Substitutions in an antibody Fv against a phage tail protein

A lysine on a loop of the target, a phage tail protein from Enterobacteriaceae, sits among acidic side chains from the light chain of the starting binder. That binder is an antibody Fv, made of a heavy variable domain (VH) and a light variable domain (VL). All structures and outcomes here are computed predictions, and none has been checked by experiment.

Target sequence: MNYVYSAKNNVFFPVILLDSYKAAGWDTSDVVPVEESVQVEFTTYKKGKICTPGADGMPAWGDVPIVTPPHGDGDAVSPESLAL

Starting design: VH: QVQLVQSEAEVKKPGSSVKVSCKASGGNFNRDVISWVRQAPGQGLEWMGGIILFYGTTNYAQKFQGRVTITADKSTSTAYMELSSLRSEDTAVYYCARTIDHGAQYRFGELGYWGQGTLVTVSS VL: DIQMTQSPSSLSASVGDRVTITCRASQSIEDQLNWYQQKPGKAPKLLIYAEDILVSGVPSRFSGSGSGTDFTLTISSLQPEDFATYYCQQSYRDPLTFGQGTKVEIK

Modelled complex:
């Protein structure tokens, strides 16, 4: 097993880096080992879908969250500055 | 709500370096995927590179490899882009942008949230 | 790297016109094609991702179509606020690459 899954964080931690993530302050208390095929499936692009925690604490497919534009549209620098 | 606020415009001399900041608010910075995109006056958009905060990994477009360094400070929720050995053709607006949420899939992608841009002018 | 070619580079149109902008990738990008709108002095704004998925709040007069290498942005009835520059962008493979842009101007 090269990966563990954390439903709490909704992430796949590489096993070889797990101690590094603990030291950086990540909560790794809920990790479960996953087969490589599970990690590959849920990290491979699927249109309109994202990996989200299932009811059993394992990866499942959910819908991409609604993308909402930021208020104010990220006001840019003035047009005269761009003309330089 | 998600916001990216960038540092102020800068005027630089050829051969110097610039470091642009991008402070993120809203969401979880530790899981962000942040890209840097520039736009020269009257020109199109050009992806420079980015950082995947969860893995701590960076990737750069080949054109900028060796001149660009992208970093982040998680304690301040701030990403940085440093461009060295500046030339006049580096005069551009520099944007930071956040990839939309793909759950556990951390990769560079669709740029759903943009900073306001930072004009960097390189002149002698 | 995947080259993105937009056509036309610019166009003039009237309010109410149907506007079509095309984007071609140098190799298949499946459906990982995104469209952005940029107005002068503003940051780009994501309109459409994954080829045909509208961002929340984007008017339904905007639509995307295509797959593989050939993609189209359509504005079914151009409005005054739609005069802007539009960019396509692939997110299939690093480095992310943009088309050169299409400027839509008032006729």

Numbering runs sequentially along each chain shown and follows no antibody scheme. Binder residues carry the label VH or VL, and all other numbered residues belong to the target.

The lysine is Lys47, which forms salt bridges with VL Glu51 and VL Asp52. Nearby, target Tyr45 meets VL Asp31 and VL Gln32. VH Phe54 lies against target Val11, Phe13, Tyr21 and Trp26, while the third heavy-chain loop, CDR-H3, reaches Phe12, Thr43, Cys51 and Val67. Each trial alters the working design, meaning the best design so far, and is compared with it.

1. Q: Would VH p.Arg107Lys disrupt binding to the target? A: No, predicted binding looks undisturbed. The arginine, in CDR-H3, only grazes target Tyr45, and the lysine makes no lasting contact. The substitution preserves the positive charge and gives up a marginal contact, which probably explains the lack of effect. The starting design remains the working design.

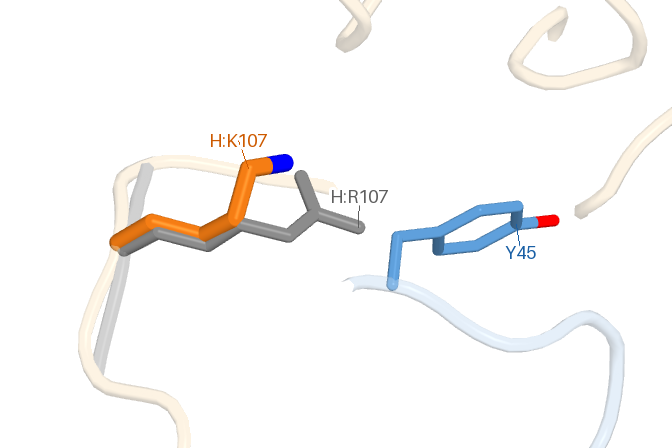
VH p.Arg107Lys beside target Tyr45, with the old side chain in gray, the new one in orange and the target in blue. Each close-up shows one of several predicted models, with close polar atoms joined by dashes; the description keeps to bonds found in a majority of the models.

2. Q: Should the VL p.Ser56Asp variant bind worse than the working design? A: No, it is expected to bind about as well. In CDR-L2, the serine brushes target Ile66 and Val67. The aspartate rests against Ile66, forms a hydrogen bond to Thr68 and pairs its backbone with that of Val67. Elsewhere, VH Gln116 loses its backbone hydrogen bond with target Val77. Gains and losses may offset each other, and the substitution is not kept.

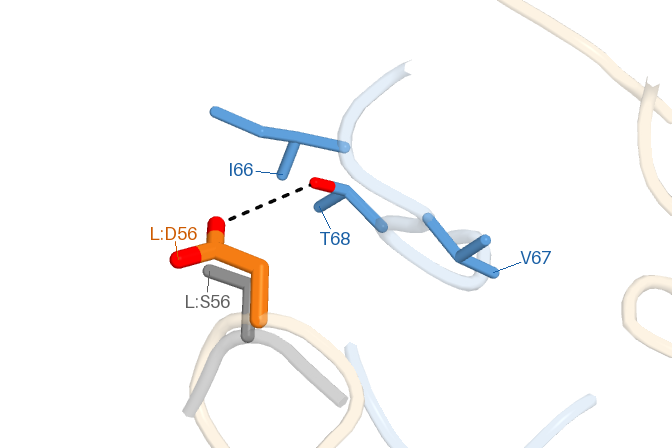
VL p.Ser56Asp with target Ile66, Val67 and Thr68.

3. Q: Is VH p.Gln105Asn + VL p.Val55Gln a neutral change as far as binding goes? A: Yes, it is predicted to be neutral. VH Gln105, in CDR-H3, forms hydrogen bonds to the backbone of target Thr43 and Thr44. Asparagine, shorter by a carbon, still touches Thr43 but lacks those bonds. In CDR-L2, the polar glutamine gives up the valine's contact with target Val67. Other binder contacts with Val64, Pro65 and Val67 also go, while VH Phe54 gains one with Phe12. The contacts do not explain why these losses cost so little. Neither substitution is kept.

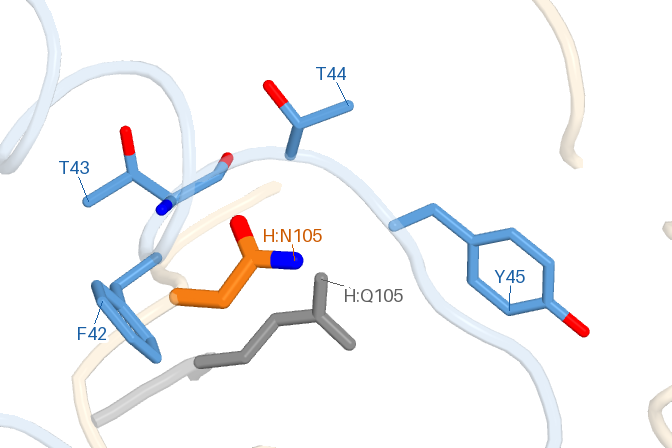
VH p.Gln105Asn with target Phe42, Thr43, Thr44 and Tyr45.

4. Q: If we make VH p.Tyr113Phe + VL p.Tyr49His, do we lose affinity? A: No, modelled affinity is kept. VH Tyr113, at the end of CDR-H3, skims target Val67, Thr68 and Pro70. Phenylalanine, which lacks the hydroxyl, settles against Pro70, a common pairing for an aromatic ring. In the framework, VL Tyr49 leans on target Val64, whereas the smaller histidine only just reaches Val64 and Val67. One contact tightens as another loosens, perhaps in balance, and the working design stays as it is.

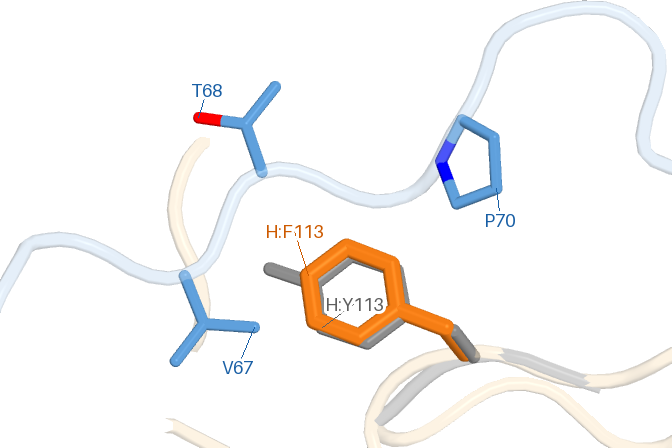
VH p.Tyr113Phe with target Val67, Thr68 and Pro70.

5. Q: What happens to binding with VH p.Ala104Gly + VH p.Tyr113Ile? A: Computed binding stays put. Both positions are in CDR-H3. The alanine sits against target Phe12 and Cys51, while glycine, with no side chain, has only a faint contact with Thr43. The isoleucine finds no steady partner. The binder shifts, so that VH Arg31 bonds to the backbone of target Asn10 and VH His102 pairs its backbone with that of Cys51, but contacts with Pro65, Val67 and Val77 are lost. The new hydrogen bonds may compensate for the losses. Neither substitution is carried forward.

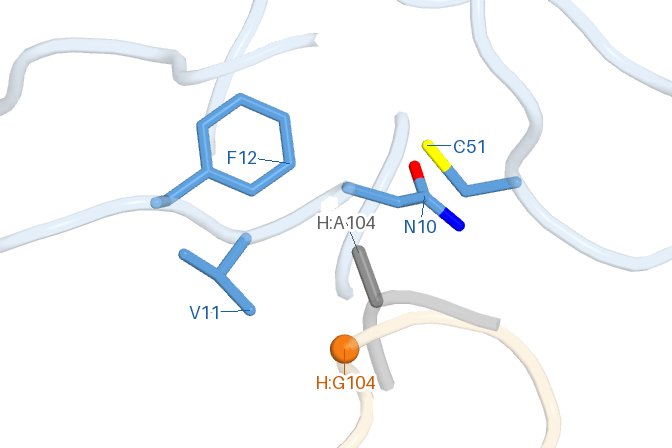
VH p.Ala104Gly with target Asn10, Val11, Phe12 and Cys51.

6. Q: What consequence does VL p.Asp52Thr have for binding? A: Essentially none is predicted. The uncharged threonine gives up this CDR-L2 position's salt bridge with target Lys47. The backbone of VL Ala50 also loses its hydrogen bond to that lysine, and VH contacts with Pro65 and Val77 disappear. VL Glu51 remains beside Lys47 and may be enough to balance its charge. The working design keeps the aspartate.

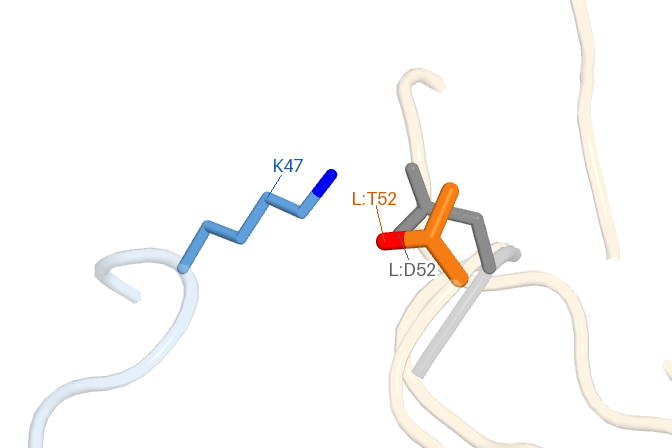
VL p.Asp52Thr with target Lys47.

7. Q: Would VH p.Tyr113Leu disrupt binding? A: No, binding looks undisturbed in the model. Leucine lies against target Pro70, replacing the tyrosine's glancing contacts with Val67, Thr68 and Pro70. Designs with tyrosine, phenylalanine, isoleucine or leucine here all fare alike, whether or not they reach the proline, so this contact seems to count for little. The tyrosine stays.

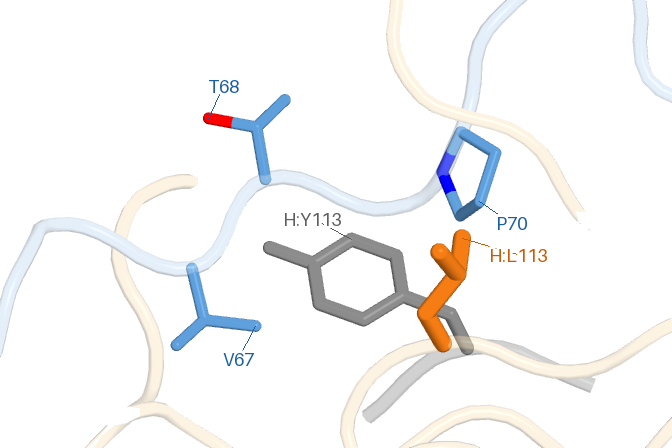
VH p.Tyr113Leu with target Val67, Thr68 and Pro70.

8. Q: Should the VH p.Asn30Gly variant bind worse than the working design? A: No, it is predicted to bind better. The asparagine, in CDR-H1, presses against target Trp26, which the glycine hardly reaches. Elsewhere, VH Tyr113 gains a contact with Pro69 and VH Asp101 loses one with Pro65. These contacts offer no clear explanation. Glycine permits more backbone conformations and removes a polar amide from beside the tryptophan ring, and either might help the loop fit. The substitution joins the working design.

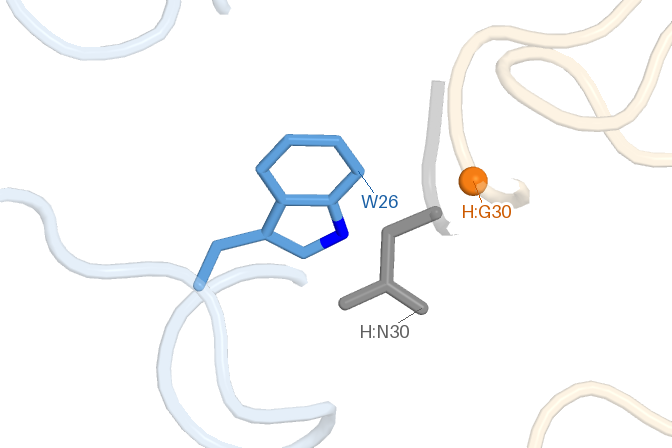
VH p.Asn30Gly with target Trp26.

9. Q: Is VH p.Phe54Glu + VH p.Ala104Asn neutral for binding? A: No, it is predicted to be severely detrimental. VH Phe54, in CDR-H2, nestles among target Val11, Phe13, Tyr21 and Trp26, with its backbone hydrogen-bonded to Tyr21, and VH Ala104 touches Phe12. The altered binder cannot be placed reliably on the target, so its contacts are unknown. Putting a carboxylate into that hydrophobic cluster is a plausible cause, but the larger, polar asparagine could contribute too, and this trial cannot separate them. Both substitutions are dropped.

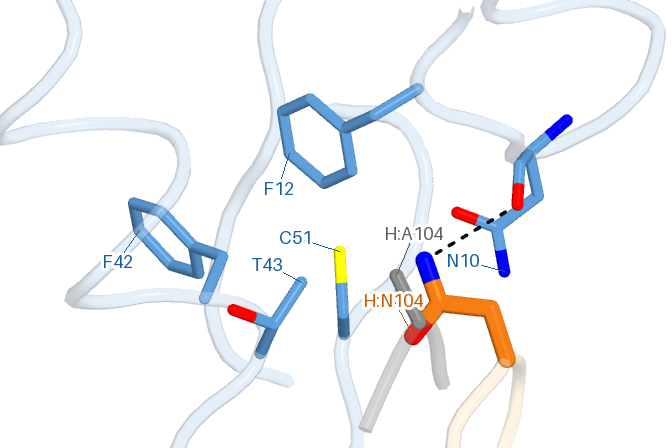
VH p.Ala104Asn with target Asn10, Phe12, Phe42, Thr43 and Cys51.

10. Q: If we make VH p.Arg31Lys, do we lose affinity? A: No, we gain predicted affinity. At this CDR-H1 position, both side chains form a hydrogen bond to the backbone of target Asn9 and lie along Val11 and Trp26. Each has a hydrocarbon stem suited to those surfaces and a tip that can donate to a carbonyl. The differences appear elsewhere, as VH Phe54 gains contact with Phe12 and VH Asp101 regains Pro65. The slimmer lysine may let the other loops settle more closely in this particular design. It is carried forward.

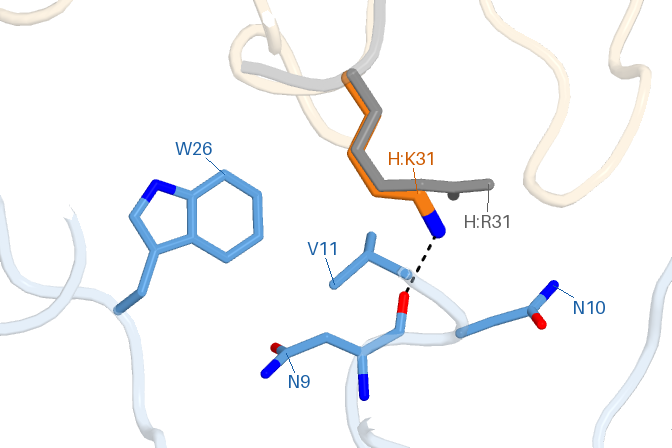
VH p.Arg31Lys with target Asn9, Asn10, Val11 and Trp26.

11. Q: What happens to binding on introducing VH p.His102Phe + VL p.Ile53Leu? A: Modelled binding increases. The histidine, in CDR-H3, makes only slight contact with target Ile50 and Cys51. Phenylalanine rests on Val64, a suitable partner for a nonpolar ring, and its backbone forms a hydrogen bond with that of Cys51, in a target strand. In CDR-L2, leucine lies against target Lys47 as isoleucine does. The binder shifts, and VH Asp101 loses Pro65. The new contacts suggest a role for the phenylalanine, but neither substitution is tested alone, so the gain belongs to the pair. Both enter the working design.

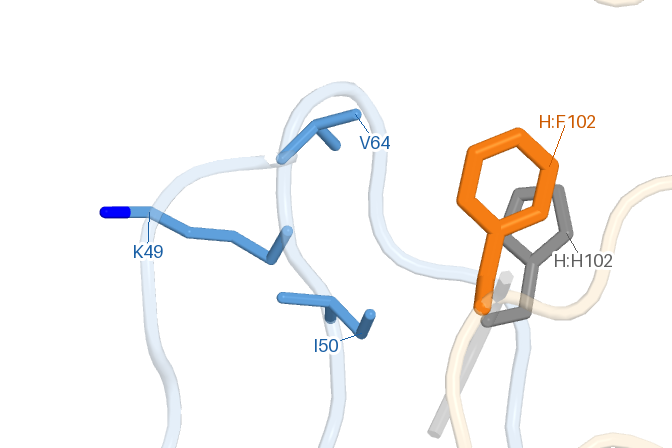
VH p.His102Phe with target Lys49, Ile50 and Val64.

12. Q: What consequence does VL p.Gln32Leu have for binding? A: Computed binding is about unchanged. Glutamine and leucine at this CDR-L1 position both sit against target Tyr45, although the binder moves. The contact appears to need a side chain of about this size more than it needs an amide. The glutamine is retained.

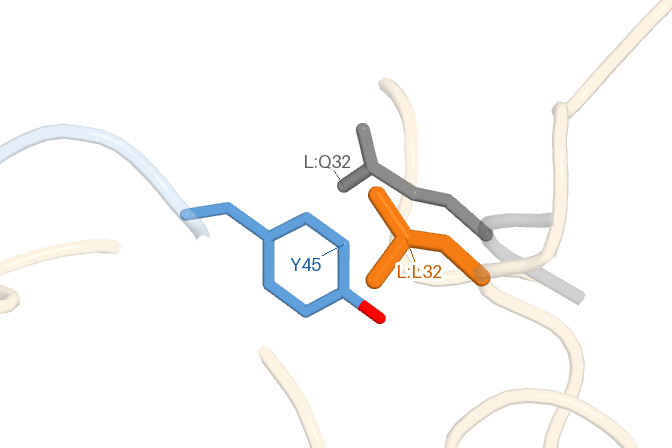
VL p.Gln32Leu with target Tyr45.

13. Q: Would VH p.Phe54Tyr disrupt binding? A: Yes, predicted binding is badly disrupted. The phenylalanine now contacts target Val11, Phe12, Phe13, Tyr21 and Trp26. Tyrosine keeps Val11, Phe13 and Trp26, and exchanges close packing with Phe12 for a hydrogen bond to its backbone. It loses both the packing and the hydrogen bond with Tyr21. The binder shifts, bringing VH Phe102 against Ile50. The added hydroxyl probably cannot be accommodated without unseating the ring, which would fit the poor result of the variant with glutamate here. The phenylalanine stays.

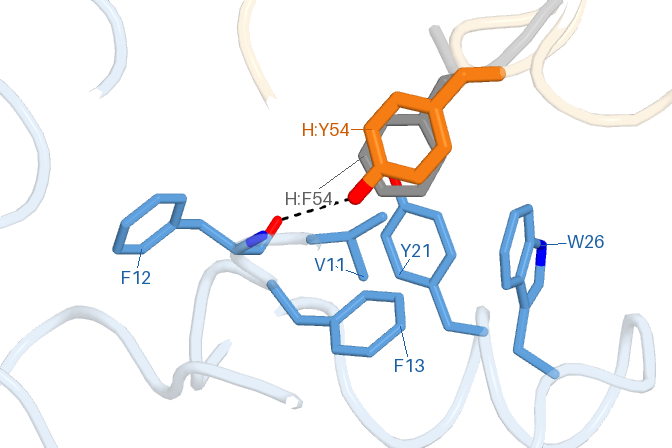
VH p.Phe54Tyr with target Val11, Phe12, Phe13, Tyr21 and Trp26.

14. Q: Should the VL p.Ser56Ala variant bind worse than the working design? A: No, about the same binding is expected. By this stage the serine lies against target Ile66 and Val67 and shares a backbone hydrogen bond with Val67. With alanine, the binder repositions and only the packing with Val67 remains. Since aspartate also makes little difference in trial 2, this position seems tolerant of small side chains. The substitution is not kept.

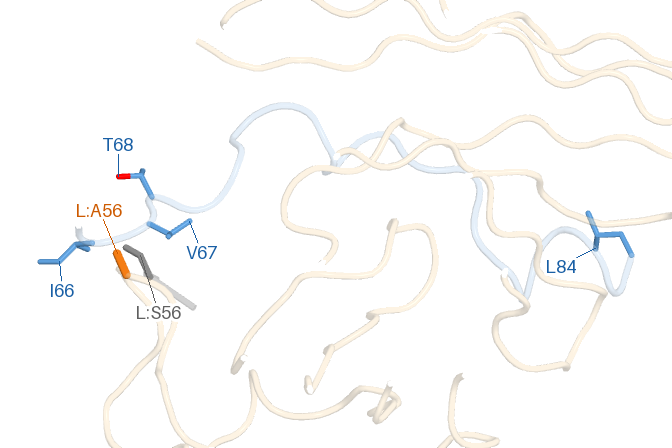
VL p.Ser56Ala with target Ile66, Val67, Thr68 and Leu84.

15. Q: Is VH p.Lys31Arg a neutral change for binding? A: Yes, it is neutral in the prediction. The restored arginine bonds to the backbone of target Asn9 and Asn10 but gives up the lysine's contacts with Val11 and Trp26, and the binder shifts. Lysine's advantage in trial 10 does not recur, so it may depend on the surrounding design, which has changed in trial 11. The working design keeps the lysine.

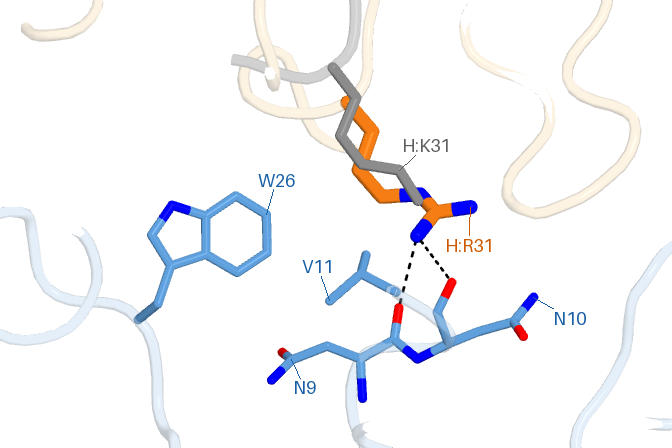
VH p.Lys31Arg with target Asn9, Asn10, Val11 and Trp26.

The best design overall is the one from trial 11, carrying VH p.Asn30Gly + VH p.Arg31Lys + VH p.His102Phe + VL p.Ile53Leu. It is predicted to bind far better than the starting design, and its interface is modelled with confidence.

Final design: VH: QVQLVQSEAEVKKPGSSVKVSCKASGGNFGKDVISWVRQAPGQGLEWMGGIILFYGTTNYAQKFQGRVTITADKSTSTAYMELSSLRSEDTAVYYCARTIDFGAQYRFGELGYWGQGTLVTVSS VL: DIQMTQSPSSLSASVGDRVTITCRASQSIEDQLNWYQQKPGKAPKLLIYAEDLLVSGVPSRFSGSGSGTDFTLTISSLQPEDFATYYCQQSYRDPLTFGQGTKVEIK

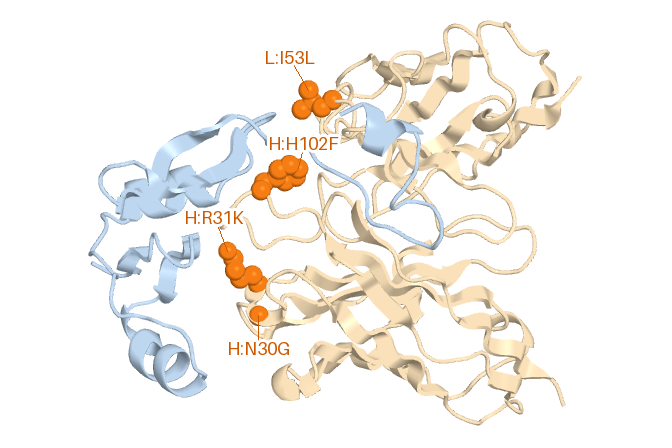
The whole final complex, with the target in pale blue, the binder in pale orange and the side chains that differ from the start as orange spheres.

Against this target, the predictions most clearly favor phenylalanine at VH 54, seated among Val11, Phe12, Phe13, Tyr21 and Trp26. At the edge of that cluster, they favor glycine at VH 30 and a long, basic side chain at VH 31 that reaches the backbone of Asn9, with lysine doing at least as well as arginine. They also favor the combination of VH Phe102, which meets Val64 and the backbone of Cys51, and VL Leu53 beside Lys47.

The light chain holds Tyr45 and Lys47 through VL Asp31, VL Gln32 and the acidic CDR-L2 loop, although the salt bridge from VL Asp52 appears dispensable. VH 107, VH 113, VL 32 and VL 56 accept the substitutions tried without predicted gain, even where contacts are added. What the predictions advise against is polarity at VH 54: a single added hydroxyl is very costly, and so is glutamate there in combination with asparagine at VH 104.